The binder covered a mixed surface on a bacterial BrnT family toxin: hydrophobic side chains from strands, loops and a short helix, bordered by acidic residues. All structures here were modeled rather than measured, so every effect on binding is a prediction.

Target sequence: MDVYFILNGVTFVWNDEKARINPQNYNGVTFQQATEAFFDPFLVVVDASRNGEARDAVIGLDKRWNLLYVVYIEREKDIIRLISARKATRKEREYYES

Starting binder, an 83-residue minibinder: MRSFEELMKEAKEQLEKYNREGSKRARAKFVLALVLAMVLHPEKAEEVYEYIKGQVVDKDIIRKIKLIYIVVKRMDEFRKELQ

Modelled complex:
């Protein structure tokens, strides 16, 4: 089931099961927390495609200054679908800071 | 406040430098100028996105500018709805 979440006028959508599982797999990182990274003016976007599926990822700071890696897909009407979220690795932090 | 025209001029100059020299600093200044143009002048953010779509640049730059355009546009629309 899709969950719609609006922050600062931007519409996000995610699967409720994936959102429930994500913090279990990724040290408590929630999809609600992950939406905050999209408002980091210094965010970086990288290709996150795998196995023929076109995906992007944001590397950006949440409101508590944790650097996140957030896989998303752009949908019609400027909706952002979240797929997964976790803290950035050291290498990803290096890309963000370079 | 830097004007939209000043920021776009800076961006175009830095892109030319990047294309000529491959400078990481020119690339960073190019991207920053476009981001600032959208953030400081949200009513013209679409113009920035249309500009970048016409350029031969790294795909990650296009991805970044597109995402920031979406966010800035929606934030600007949201602000106007509160007035």
């Amino acid at each position: 089931m899709d969950v719609y979440f609006i922050l600062n006028g931007v519409t996000f959508v995610w699967n409720d099961e994936k959102a429930r599982i994500n913090p279990q797999n990724y040290n408590g990182v929630t999809f609600q927390q992950a939406t905050e990274a999209f408002f980091d003016p210094f965010l970086v976007v990288v290709d996150a495609s795998r196995n023929g599926e076109a995906r992007d990822a944001v590397i950006g700071l949440d409101k508590r200054w944790n650097l996140l890696y957030v896989v998303y897909i752009e949908r019609e009407k400027d909706i952002i679908r979240l797929i997964s979220a976790r803290k950035a690795t050291r290498k990803e932090r290096e890309y963000y800071e370079s | 406040m830097r004007s939209f025209e000043e920021l776009m001029k800076e961006a175009k100059e830095q892109l030319e430098k990047y294309n000529r020299e491959g400078s990481k600093r020119a690339r960073a200044k190019f991207v920053l100028a476009l981001v600032l143009a959208m953030v400081l002048h949200p009513e013209k953010a679409e113009e920035v996105y249309e500009y970048i779509k016409g350029q031969v640049v790294d795909k990650d730059i296009i991805r970044k500018i597109k995402l920031i355009y979406i966010v800035v546009k929606r934030m600007d629309e949201f602000r106007k709805e509160l007035q």

The binder's fourth helix lay along this surface and holds every binder position below from 59 onward. Each round made several replacements in the baseline, the best design up to that point, and was judged against it.

Round 1 combined L67A and I70V. The binder's L67 had packed against target F38, L43, V45 and Y72, and I70 against target E74 and D78. The result was a large predicted loss, with no reliable pose. Both replacements remove carbon, probably leaving the surface underfilled.

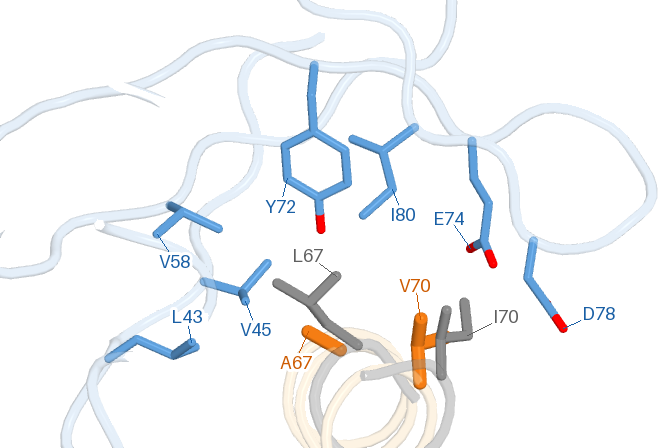
L67A and I70V near target L43, Y72 and E74, with old side chains gray, new ones orange and target residues blue. In every panel, a dashed line is a polar contact in that particular model; a bond that most other predictions lack is treated as absent in the text.

Round 2 paired L67P, at the same hydrophobic patch, with R74E, where arginine had rested on target V10. The calculation strongly disfavored it, and the binding mode became uncertain. Proline disrupts helices, and glutamate might be repelled by target D78.

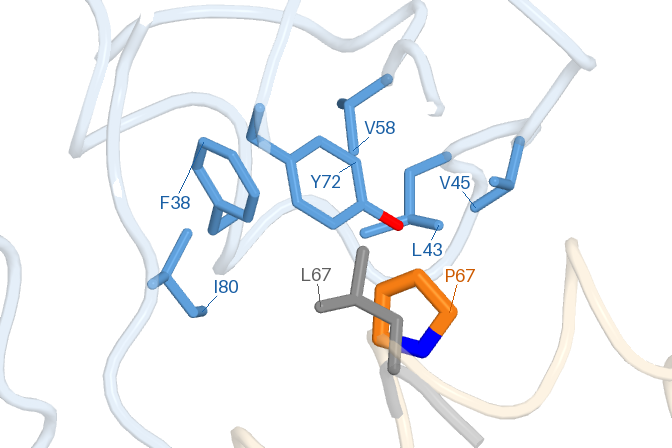
L67P, overlaid on the earlier pose, with target F38, L43 and Y72.

In round 3, K64F replaced a lysine that touched target L43 and hydrogen-bonded to its backbone, while I68V shortened a residue grazing target P41 and L43. A large predicted loss followed, without a dependable pose. The ring may have crowded this loop, or valine may have covered it too thinly.

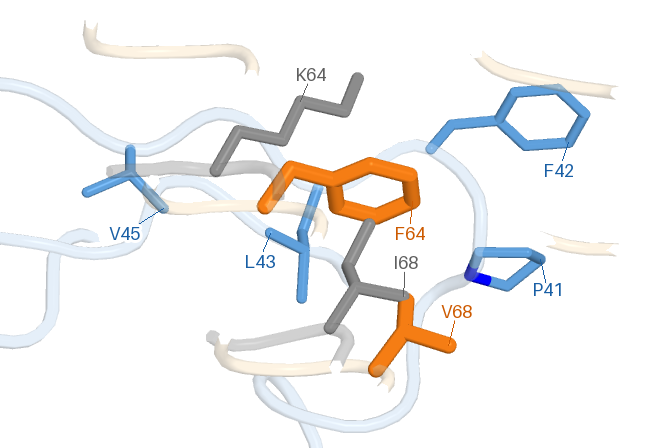
K64F and I68V beside target P41, F42 and L43.

Round 4 tried V71A and K73E. The valine had packed on target V10 and F39, and the lysine had formed a salt bridge with target D78. The pair was heavily disfavored and could not be placed confidently. Reduced packing and an acid facing an acid were both plausible causes.

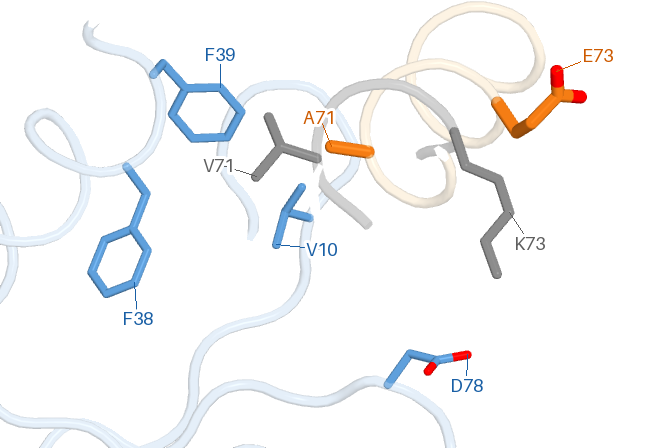
V71A and K73E with target V10, F39 and D78.

Round 5 brought R63A, V71L, R74I and M75I. R63 had lain against target V45 and D47 and paired with target D56; the others had covered target V10, F39 and N8. The predicted loss was large and the pose unresolved. Removing the salt bridge may have mattered, though no single replacement could be blamed.

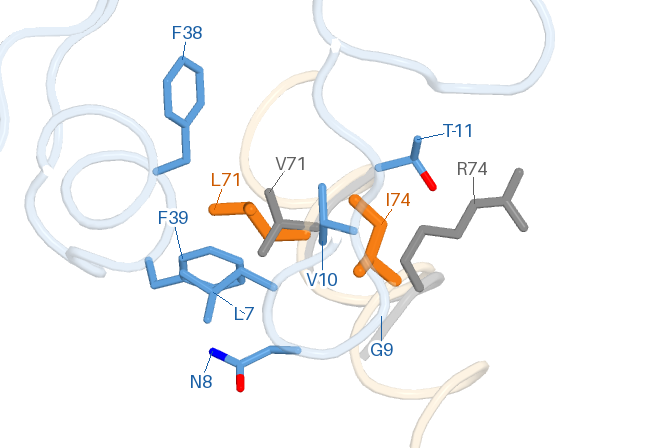
R74I and V71L, overlaid on the earlier pose, near target V10 and F39.

Round 6 introduced V35M, D60M, L67R and F78M. V35, in the second helix, had brushed target P41, and D60 target V45; L67 sat on its hydrophobic patch, and F78 on target N8 and G9. This set was strongly disfavored, leaving no trustworthy pose. Burying arginine's charge among nonpolar groups was a likely cost.

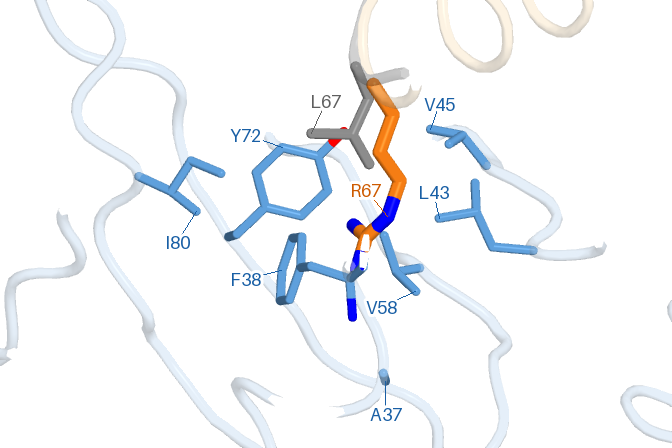
L67R, overlaid on the earlier pose, among target F38, L43 and Y72.

Round 7 joined V35I, near target P41, with R63L, at the salt bridge to target D56. It gave a predicted loss. The binder shifted: L63 settled on target F38 and L43, its K59 took over D56, and I35 made no lasting contact. L67 lost target L43, V45 and Y72, suggesting that the new leucine competed for the same patch.

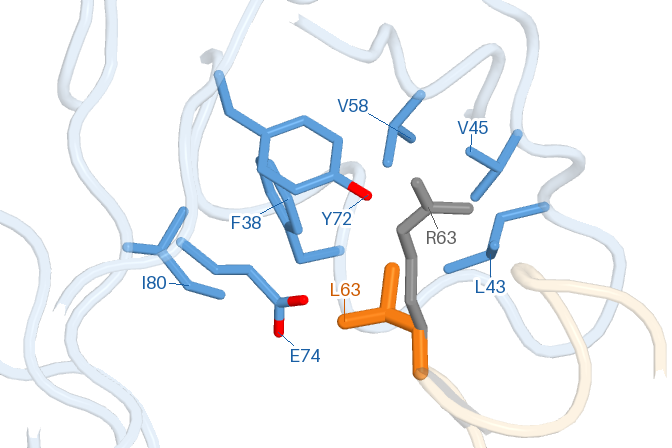
R63L, with the old binder overlaid on the new pose, near target F38 and L43.

Round 8 combined R25E, D60N, L67P and I68T. R25 had no stable target contact, D60 and I68 only light ones, and L67 extensive packing. The calculation again returned a large loss and no credible pose. Proline within the helix was the likeliest cause, obscuring any effect of the others.

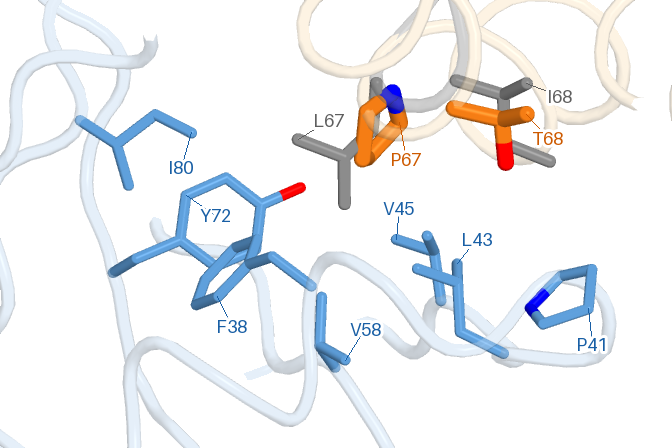
L67P and I68T with target F38, P41 and L43.

Round 9 tested I70L, beside target E74 and D78, and R74Q, over target V10. The outcome was a predicted gain, and both entered the baseline. L70 kept its predecessor's partners. Q74 still touched V10, but also packed on D78 and hydrogen-bonded to the backbone of target T11 and D78. An amide can both donate and accept hydrogen bonds, which may suit exposed backbone, although leucine's greater preference for helices could also have helped.

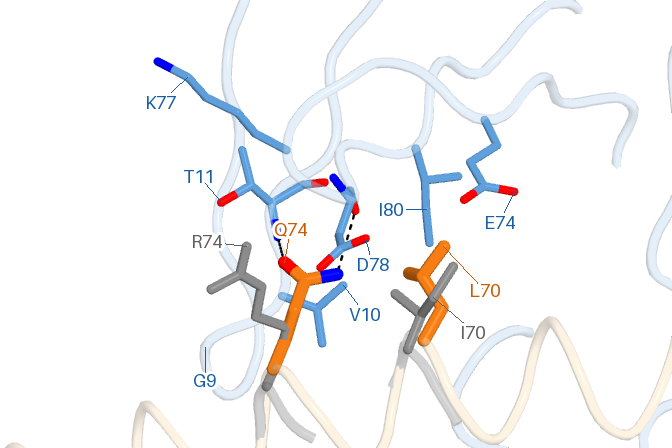
R74Q and I70L with target V10, T11 and D78.

Round 10 applied L70W, V71T, Q74K and M75Y to residues that had contacted target E74 and D78, F39, V10 and T11, and N8 and F39, respectively. It was strongly disfavored. W70 reached target V10 and I80, and T71 kept F39, but Y75 lost it. K74 traded the backbone hydrogen bonds for a salt bridge to target D78, while K73 lost its own, and L67 lost target V58 and Y72. The new contacts apparently did not repay the disturbance.

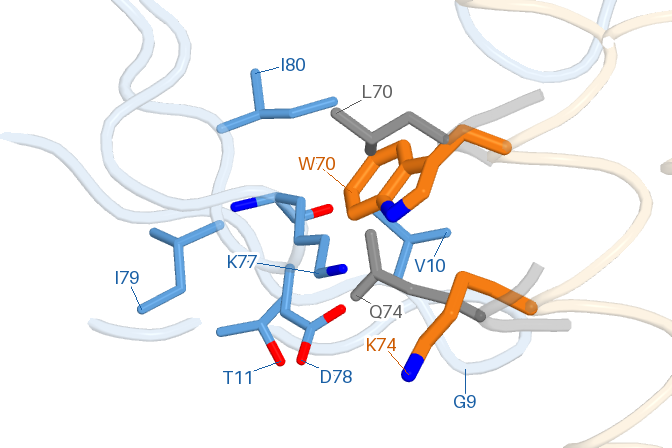
L70W and Q74K near target V10, D78 and I80.

Round 11 made L67A and F78L. In this baseline L67 also reached target V58, and F78 rested on target G9. A large predicted loss resulted, with the pose undetermined. As in round 1, alanine probably left the hydrophobic patch uncovered.

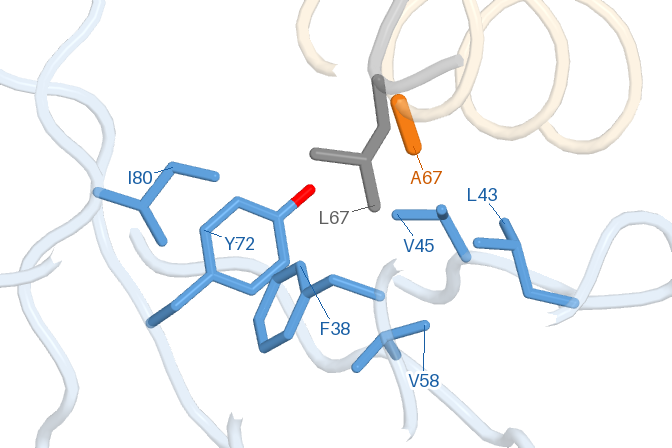
L67A, overlaid on the earlier pose, with target F38, V58 and Y72.

Round 12 paired D60N, where aspartate now hydrogen-bonded to target Y95, with F78Y, over target G9. The calculation favored this design, which became the baseline. N60 kept the hydrogen bond and added packing on target V46, while Y78 touched target N8 as well as G9. Shedding a negative charge near target D47 may have helped, but the two replacements were not separated.

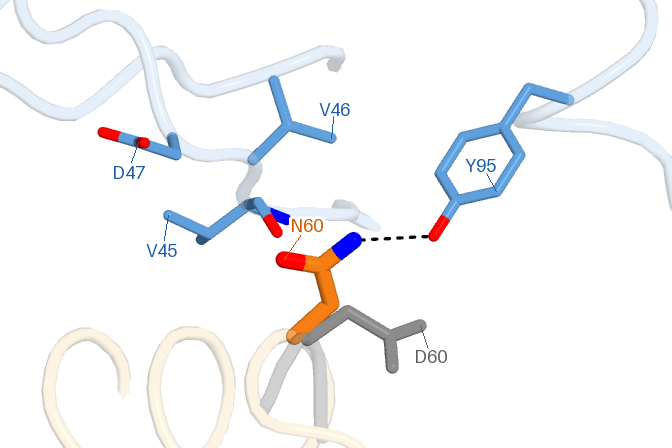
D60N beside target V46, D47 and Y95.

Round 13 placed methionines through N60M and L67M, at the contact with target V46 and Y95 and at the hydrophobic patch. This produced a predicted loss. M60 packed on target V45 and V46 but lacked the hydrogen bond. M67 reached target I80 while giving up V45 and V58, and the binder's R63 lost target V46 and D47. Hydrophobicity alone seemed a poor substitute for shape and polar pairing.

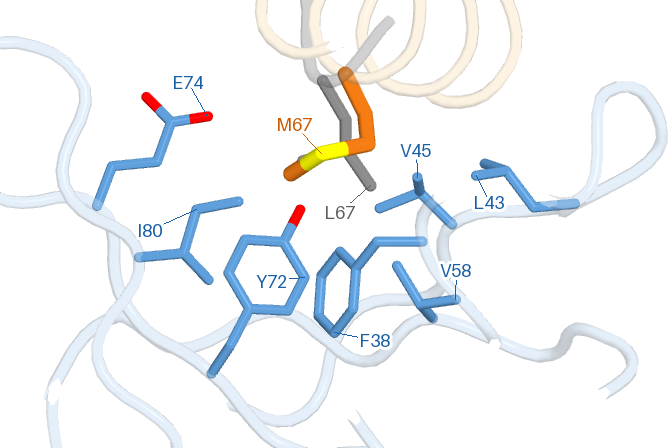
L67M among target F38, V45, V58 and I80.

Round 14 combined Y18L in the first helix, L32A and M38F in the second, and K64A. Only K64 had held a steady target contact, with L43. The set earned a predicted gain and was carried forward. A64 merely grazed target L43 and V45, and the other three still made no stable contact. However, the binder's K24 now touched target F42 and paired with E97, and its R27 hydrogen-bonded to the F42 backbone. Repacking may have let the second helix approach, and the lysine's hydrogen bond was evidently dispensable here.

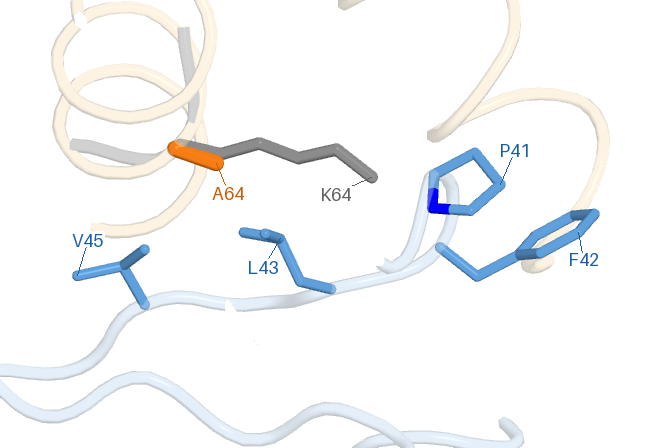
K64A beside target F42, L43 and V45.

Round 15 tried L67M at the hydrophobic patch with L70W, where leucine had packed on target E74, D78 and I80. The calculation heavily disfavored them and gave no convincing pose. Each had appeared in an earlier loss, and tryptophan's bulk may have compounded a poorer fit by methionine.

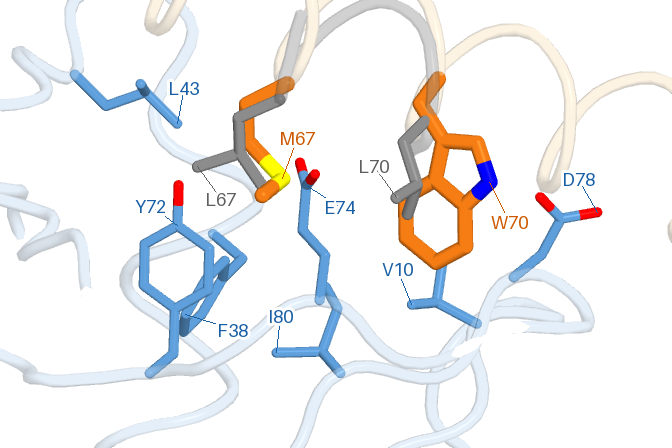
L67M and L70W with target F38, Y72 and I80.

Round 16 made R63Q and M75Q. The arginine had covered target V45, V46 and D47 and paired with D56, and the methionine had packed on target N8 and F39. The predicted loss was large, with no settled pose. Glutamine offers neither arginine's charge nor methionine's nonpolar tip, so either could have been responsible.

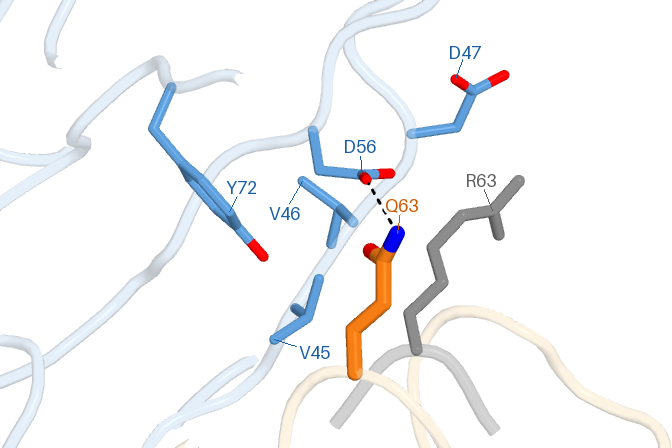
R63Q near target V45, D47 and D56.

The best design came from round 14. It carried Y18L, L32A, M38F, D60N, K64A, I70L, R74Q and F78Y, had a confidently modeled interface, and represented a large predicted gain over the start.

Final binder: MRSFEELMKEAKEQLEKLNREGSKRARAKFVAALVLAFVLHPEKAEEVYEYIKGQVVDKNIIRAIKLIYLVVKQMDEYRKELQ

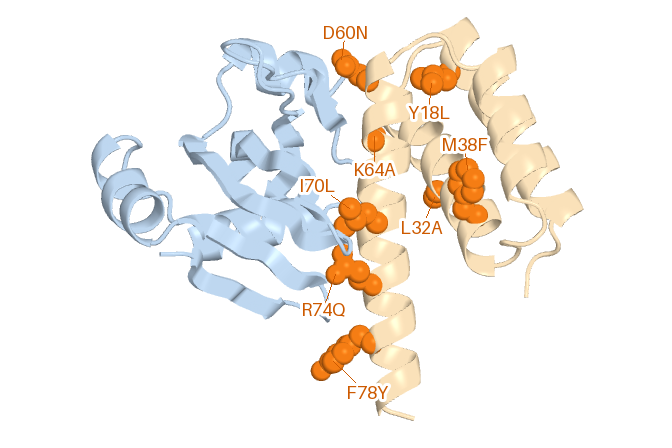
The whole final complex, with the target pale blue, the binder pale orange and side chains that differ from the start as orange spheres.

For this target, the predictions favor leucine at binder position 67, against target F38, L43, V45, V58 and Y72. They favor moderate nonpolar side chains nearby: I68 on target L43, L70 on target I80, and V71 and M75 on target F39. Around these, positive R63, K66 and K73 meet target D56, E74 and D78. Neutral amides suit binder positions 60 and 74, bonding to target Y95 and to the backbone of T11 and D78. Tyrosine at 78 covers target G9, and a small residue at 64 is compatible with the second helix's K24 and R27 reaching target F42.

The calculations argue against proline, charge or a smaller side chain at binder position 67, and even methionine there. They also disfavor tryptophan at 70, acids facing target D78, and removing the arginine at 63. Because replacements always came in groups, each of these preferences remains an inference.